Mutating a nanobody against a phage tail assembly protein

A proline in a loop marks out this site on a phage tail assembly protein from Enterobacterales. The starting nanobody gathers aromatic side chains around its ring, while CDR3 reaches across the neighbouring helices. All structures and binding outcomes here are computed, not measured.

Target sequence: MSEKNVITLTIGGTDVQFAPTLQAYNKCLNESARDEDIVGAVATYLKRIVVPESRDALARLLLMPGLGAQVAKKINELYAPTVEIEVKA

Starting nanobody: QWQLVESGGGLVQAGGSLRLSCTASGFTVSKYATGWYRQTAGNEREWVAFIYARGTITYADSVEGRFTISRDNAKNTVYLQMNSLKPEDTAVYYCAALKVGRFTFDVYYYWGQGTPVTVSS

Backbone model:
């Protein structure tokens, strides 16, 4: 795992590190395709990308409903580039 | 339209028990993380217990061992059995359901109107 791929988030005063990959993100999308268990699919995604040293911290944070999705949203914003698309009338 | 209706709150003496119910309409409780928050005056809502679509259950440390969340899919209802109640459990209890945007991971909370619980010493 490259150090360039590691994202550190401070959550509730605790640093938690992740190494996101496109493969793990796409797997989360596939697992959530039927609009069922999105919260669970996101939790599983985070568990796949968390670095080993942060696993216990993540497990405690995932007890709180909704926090996993907020964390995943932040990782997505930092990992995936955004491109502005304009539609001309 | 997603709606959640709580019932079962009231006044109870310390050491007593209450059972809260939350009946959902507009969605199926077995498909979305659903559970309970509580709020005391002047404070933010505090997570209590949740049951996830796959059946995983999580509790706040302050209630684990005393509270039990369960789900009756046929009645589209989630329950909170509260045993060994303490005065610090006094709060308005809110049923909540979470919808998460698949691509954006935006979190949308849907709330009931709340059911007051008072635990007297």
């Amino acid at each position: 795992m490259s150090e360039k791929n590691v994202i550190t988030l401070t959550i509730g005063g605790t640093d938690v590190q992740f190494a996101p990959t496109l493969q793990a993100y796409n797997k989360c999308l596939n697992e959530s395709a039927r609009d069922e268990d999105i919260v669970g699919a996101v939790a599983t995604y985070l568990k796949r990308i968390v670095v080993p040293e942060s696993r216990d911290a993540l497990a405690r944070l995932l007890l709180m409903p909704g926090l996993g999705a907020q964390v995943a949203k932040k990782i997505n914003e930092l990992y995936a580039p955004t491109v502005e698309i304009e539609v001309k009338a | 339209q997603w709606q959640l209706v709580e019932s079962g709150g009231g006044l109870v003496q310390a050491g007593g028990s209450l059972r809260l119910s939350c009946t959902a309409s507009g969605f199926t409780v077995s498909k979305y993380a659903t559970g309970w928050y509580r709020q005391t005056a002047g404070n933010e809502r505090e997570w209590v217990a949740f049951i996830y679509a796959r059946g995983t259950i999580t509790y706040a440390d302050s209630v684990e061992g005393r509270f039990t969340i369960s789900r009756d899919n046929a009645k589209n209802t989630v329950y909170l059995q509260m045993n060994s109640l303490k005065p610090e459990d006094t709060a308005v209890y809110y049923c909540a359901a979470l919808k998460v945007g698949r691509f954006t991971f935006d979190v949308y909370y849907y709330w009931g109107q709340g059911t007051p619980v008072t635990v007297s010493s």

Numbering is sequential along each chain, with no antibody scheme. The proline, target P65, touches binder W47, F50 and L98, and its backbone hydrogen-bonds to binder Y109. Binder F105 sits among target Y25, C28, V42, A72, K73 and N76. Binder K31, R54 and D106 form salt bridges with target E36, D37 and K73, respectively. Each round mutates the best nanobody so far, the incumbent, and is judged against it.

Round 1 tries T104N/V107Y in CDR3, and the call is that predicted binding is flat. Binder V107 touches only target A69, whereas the tyrosine also reaches Q70 and K73. Binder position 104 stays at the fringe. Elsewhere, binder A33 loses target V39 and binder L98 loses target P65, which may offset the gain. The starting design remains the incumbent.

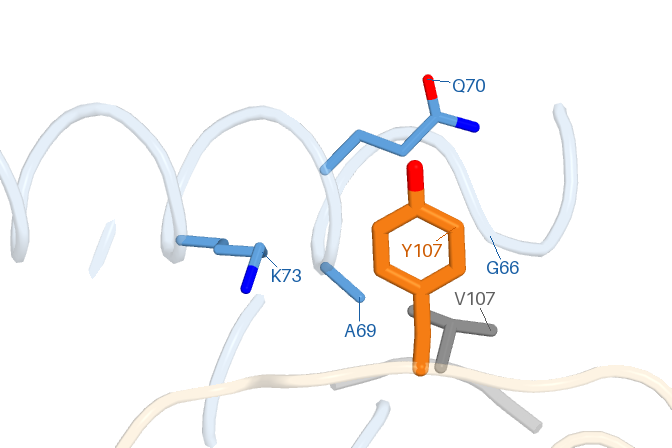
V107Y beside target G66, A69, Q70 and K73, with the old side chain gray, the new one orange and the target's residues blue. The close-ups each come from a single predicted structure, whose polar contacts are dashed; the description keeps to bonds found in a majority of the models.

Round 2, in summary: A53H/R54Y/D106Y sends predicted binding downward. Binder A53 and R54 in CDR2 lie against target D37, and the mutations remove the charges behind the salt bridges to target D37 and K73. The variant cannot be placed reliably, so lost charge pairing and crowding are only possible explanations. It is dropped.

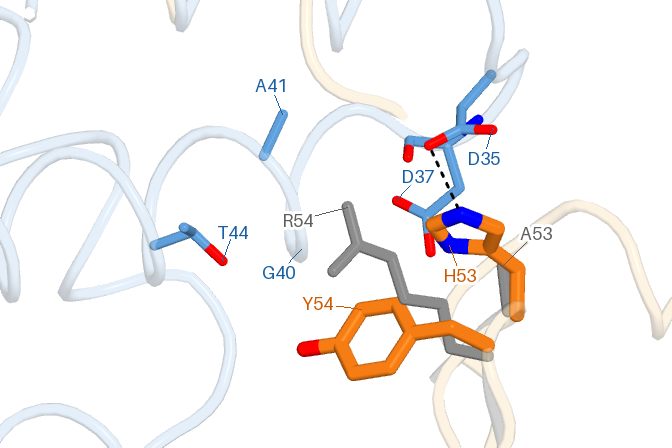
A53H and R54Y near target D35, D37, G40, A41 and T44.

Should R54K/F103Y/V107Y be made, as in round 3, recognition of the target is predicted to improve. Binder K54 still touches target D37, without the salt bridge. Binder Y103 keeps the backbone hydrogen bond to target Y25 and the contact with L29, while binder Y107 again spreads over target A69, Q70 and K73. Binder K31 gains a backbone-to-backbone hydrogen bond with target D37, and binder L98 meets target V39. No single mutation can take the credit, and all three enter the new incumbent.

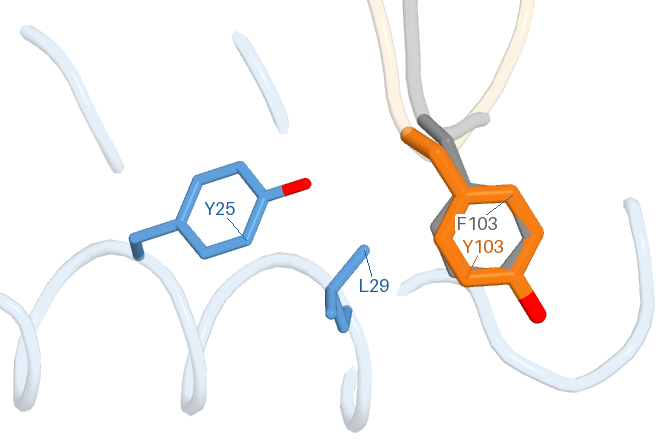
F103Y beside target Y25 and L29.

All told, the T56S/Y109L variant of round 4 is predicted to bind far more weakly. Binder T56 in CDR2 has no steady contact, but Y109 in CDR3 hydrogen-bonds to the backbone of target G66 in the incumbent. Leucine has no hydroxyl to make that bond, so Y109L is the likelier cause, though there is no dependable structure to confirm it. Neither mutation is kept.

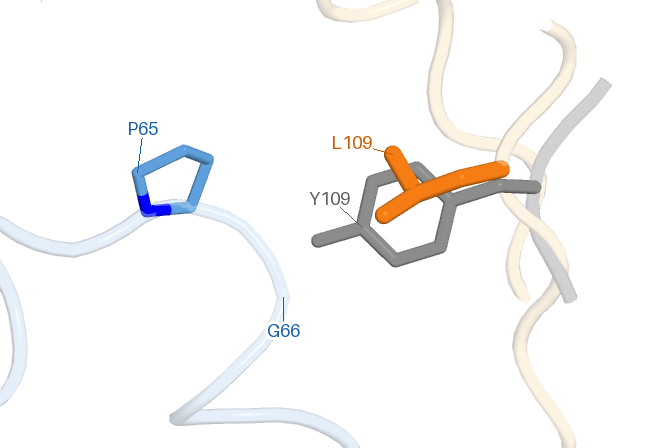
Y109L beside target P65 and G66.

The call for round 5, L98T/F105L, is that predicted binding is sharply down. In the incumbent, binder L98 rests on target V39, and binder F105 fills the pocket around target Y25, V42 and A72. Both CDR3 mutations shrink the nonpolar surface on offer, which plausibly explains why the variant finds no convincing position. The incumbent stands.

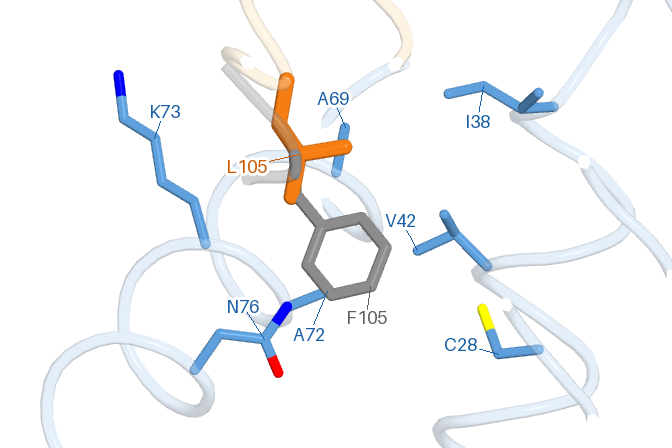
F105L among target C28, I38, V42, A69, A72, K73 and N76.

For R102G/Y103V in round 6, the direction of predicted binding is downward. Binder R102 hydrogen-bonds to target L29 and S32 and also lies against A33 and I38, a stretch that glycine only grazes. The backbone bond between binder K31 and target D37 goes too. Because binder V103 retains the tyrosine's contacts, the missing arginine seems the larger cost. The pair is discarded.

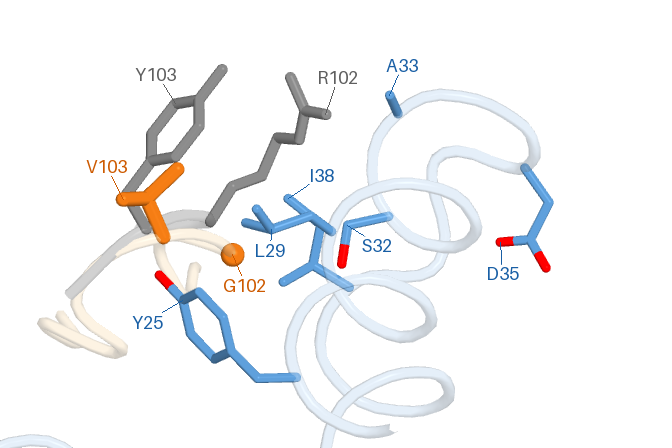
R102G and Y103V with target Y25, L29, S32, A33, D35 and I38.

With Y52F/Y103R in round 7, recognition is expected to continue essentially unaltered. In CDR2, binder F52 touches target V39 and P65 just as the tyrosine does, suggesting that the hydroxyl is dispensable. Binder R103 preserves the contacts with target Y25 and L29. A hydrogen bond made by the backbone can survive a very different side chain, at least in this setting. The incumbent is unchanged.

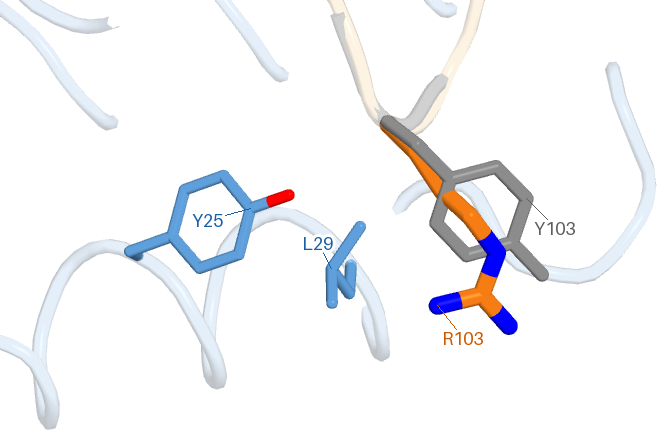
Y103R beside target Y25 and L29.

Overall, round 8's A53G/V100S/Y107R variant binds much more weakly in the prediction. The incumbent sets binder A53 against target D37, binder V100 against target I38 and A69, and binder Y107 along target A69, Q70 and K73. Glycine and serine offer less nonpolar surface, and arginine may be repelled by target K73. Without a trustworthy pose these remain inferences, and the variant is dropped.

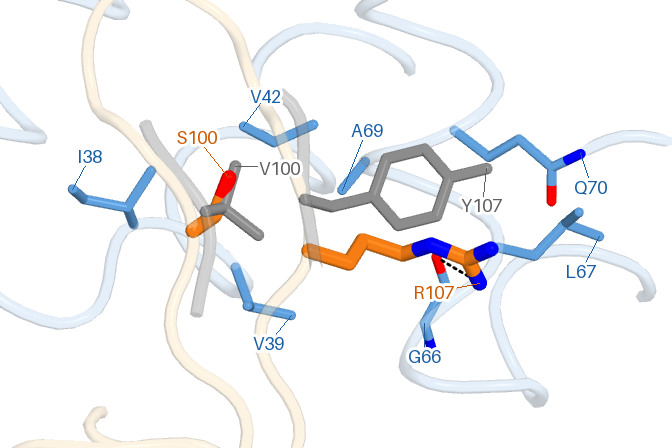
Y107R and V100S with target I38, V39, V42, G66, L67, A69 and Q70.

For K31R/Y32K/Y109L in round 9, the computed call is that binding is steeply down. In the incumbent's CDR1, K31 pairs with target E36 and bonds to the backbone of target D37, while binder Y32 only brushes target D35. The variant has no reliable placement and is set aside. Y109L has now appeared in two large losses, which casts suspicion on it without clearing the CDR1 mutations.

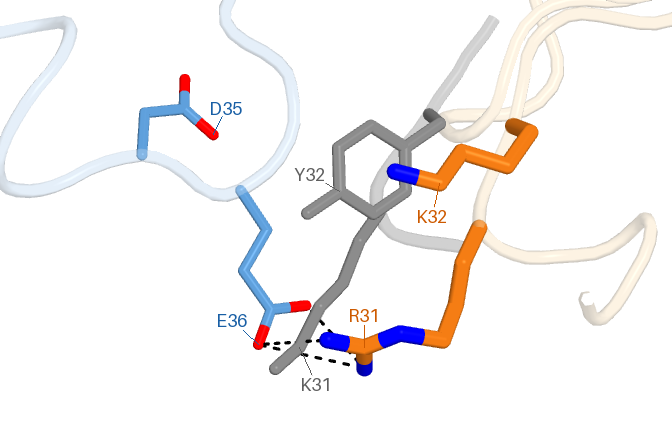
K31R and Y32K beside target D35 and E36.

Round 10, in brief: Y103F/Y107V moves predicted binding downward. These reversions leave only R54K from round 3. Binder F103 makes the same contacts as the tyrosine, but binder V107 gives up target Q70 and K73. Binder A33 and L98 also leave target V39, and binder K31 loses its backbone bond to target D37. The tyrosines therefore help as a pair and stay, with the contacts pointing to Y107 as the more useful.

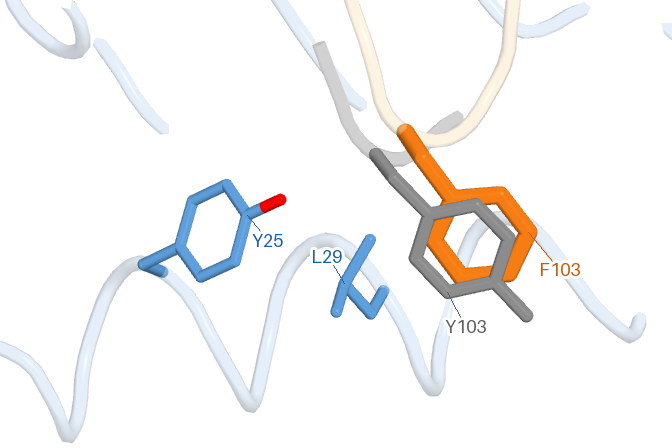
Y103F beside target Y25 and L29.

Should Y103R/Y107V be made, as in round 12's form of a paired change, the comparison needs the same incumbent; first, however, round 11 makes F50I/T104I/D106S, and recognition is predicted to deteriorate severely. The mutations remove the ring of binder F50 from target P65 and the charge of binder D106 from target K73, while binder T104 has only glancing contacts to lose. Aromatic rings nest well against proline, so either the ring or the salt bridge could matter. No credible complex emerges, and the incumbent holds.

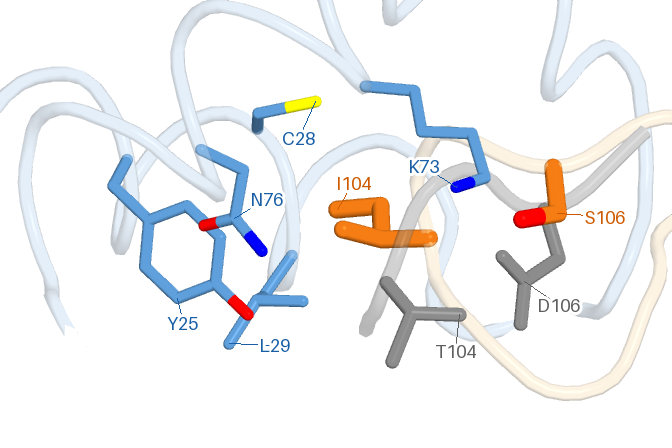
T104I and D106S, laid onto the earlier design's pose, with target Y25, C28, L29, K73 and N76.

All told, the Y103R/Y107V variant of round 12 is expected to bind far more weakly. It has no settled pose and is dropped. Binder R103 is tolerated in round 7, where Y107 is present, yet alongside V107 it fares worse than F103 does in round 10. Perhaps a ring against target L29 matters more once the contacts with target Q70 and K73 are gone. Tolerance can depend on the rest of the loop.

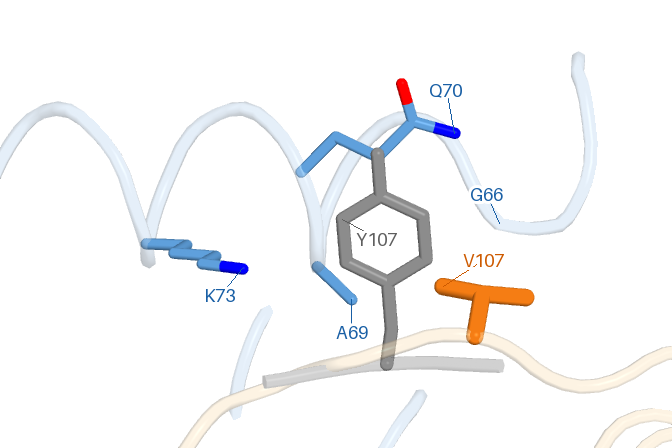
Y107V beside target G66, A69, Q70 and K73.

Here is the call for F50M/T58V in round 13: predicted binding is down. Both new CDR2 side chains touch target P65, but valine lacks the hydroxyl of binder T58, and the hydrogen bond to the backbone of target L63 disappears. Binder W47 also loses target L63, binder A33 loses target V39, and binder K31 loses its bond to target D37. Either mutation could be responsible, and neither is kept.

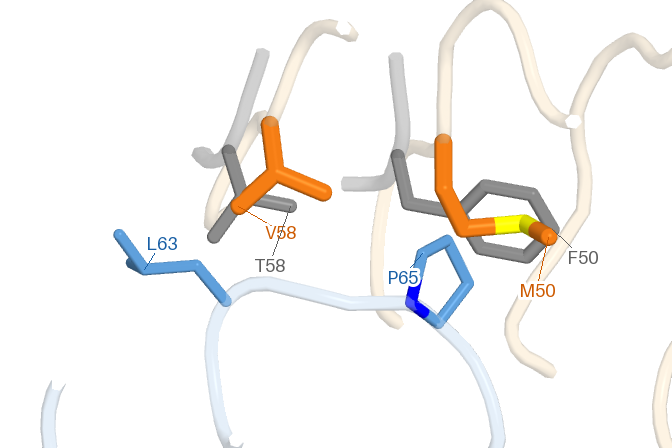
T58V and F50M beside target L63 and P65.

For round 14's R102K/F105N, the direction of predicted binding is sharply downward. Lysine keeps the charge of binder R102 but is less able to reproduce its hydrogen bonds with target L29 and S32. Asparagine offers a small polar group to the largely nonpolar pocket that holds binder F105. Both are plausible costs, though the variant's placement is too uncertain to tell. The incumbent stays.

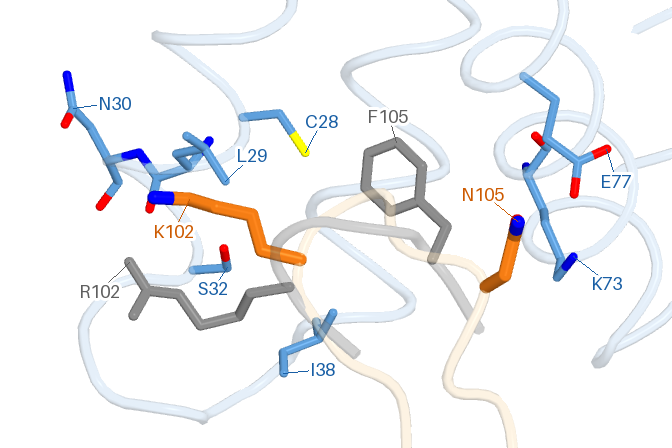
R102K and F105N, laid onto the earlier design's pose, with target C28, L29, N30, S32, I38, K73 and E77.

If Y32G/I57T is made, as in round 15, recognition is expected to improve. Binder Y32 in CDR1 merely skims target D35, glycine makes no steady contact, and binder position 57 in CDR2 has none before or after. Binder L98 gains target G66, while binder K31 loses its backbone bond to target D37 and binder R102 its close packing with target S32. These contacts do not explain the gain. Both mutations join the incumbent.

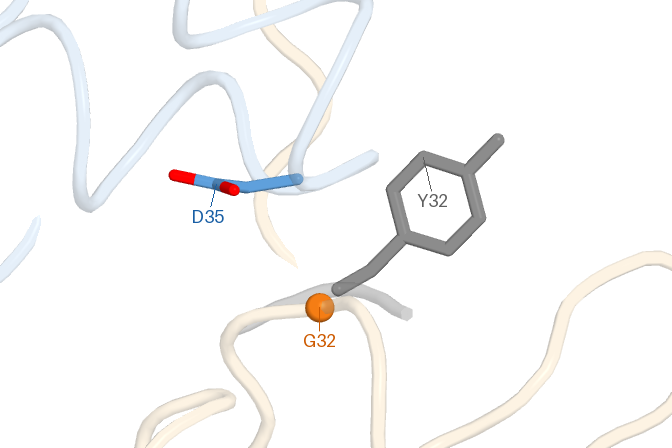
Y32G beside target D35.

Taken together, T58S/G101M in round 16 gives a variant predicted to bind more strongly. Binder S58 sheds threonine's nonpolar contact with target L63 but keeps the hydrogen bond that valine loses in round 13, suggesting that the hydroxyl is the useful part. In CDR3, G101 grazes target I38, while methionine has no steady contact. Binder F105 gains target Y45 and binder R102 loses its bond to target L29, so the loop may settle differently. The pair is carried forward.

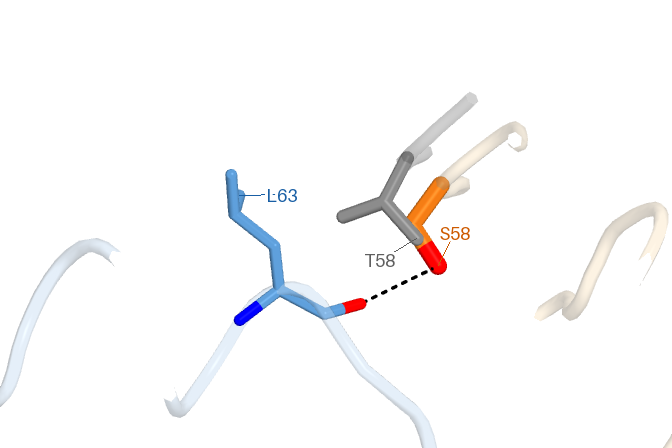
T58S beside target L63.

The call for S58D/F105W in round 17 is that predicted binding is far down. Aspartate normally cannot donate a hydrogen bond to the backbone of target L63 as serine can. Tryptophan may be too bulky for the pocket lined by target Y25, C28, V42, Y45, A72 and K73. With no reliable structure, both explanations remain open, and the variant is dropped.

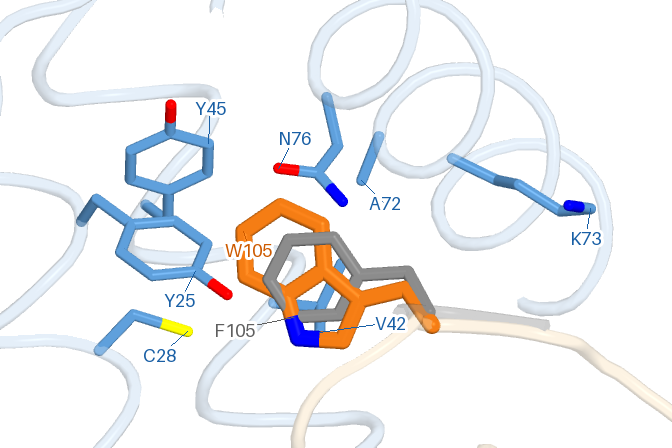
F105W among target Y25, C28, V42, Y45, A72, K73 and N76.

The best design is the incumbent from round 16, carrying Y32G/R54K/I57T/T58S/G101M/F103Y/V107Y. It is predicted to bind far better than the start, with moderate confidence in the modelled interface.

Final nanobody: QWQLVESGGGLVQAGGSLRLSCTASGFTVSKGATGWYRQTAGNEREWVAFIYAKGTTSYADSVEGRFTISRDNAKNTVYLQMNSLKPEDTAVYYCAALKVMRYTFDYYYYWGQGTPVTVSS

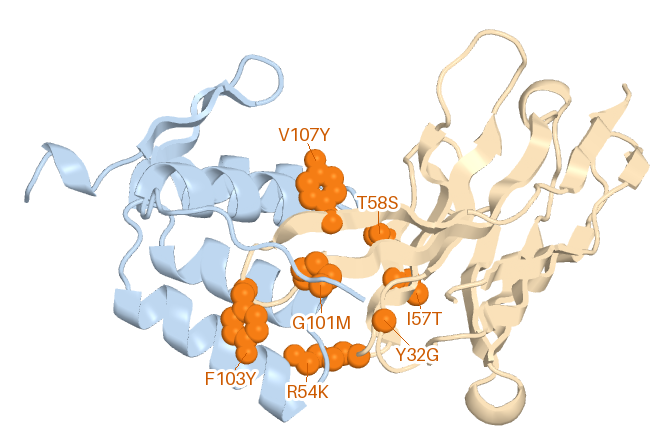
The whole final complex, with the target pale blue, the binder pale orange and the side chains that differ from the start as orange spheres.

Against the target's helices, the predictions favor a CDR3 with phenylalanine at 105 in the pocket, tyrosine at 107 across target A69, Q70 and K73, and arginine at 102 beside target S32. Nonpolar binder L98 and V100 cover target V39 and I38. Binder position 103 is more permissive, though an aromatic ring looks safest.

Around target P65, they favor aromatic side chains at binder 47, 50 and 52, a small hydroxyl-bearing residue at 58, and tyrosine at 109 to bond with the loop's backbone. Binder K31 and D106 keep their salt bridges to target E36 and K73, whereas the bridge to target D37 appears expendable.

The predictions disfavor variants that resize binder F105, replace R102 or Y109, strip the hydroxyl from 58 or the charge from 106, or make 98 or 100 polar. Every one of those mutations comes with others, so each warning is an inference from the combinations tried.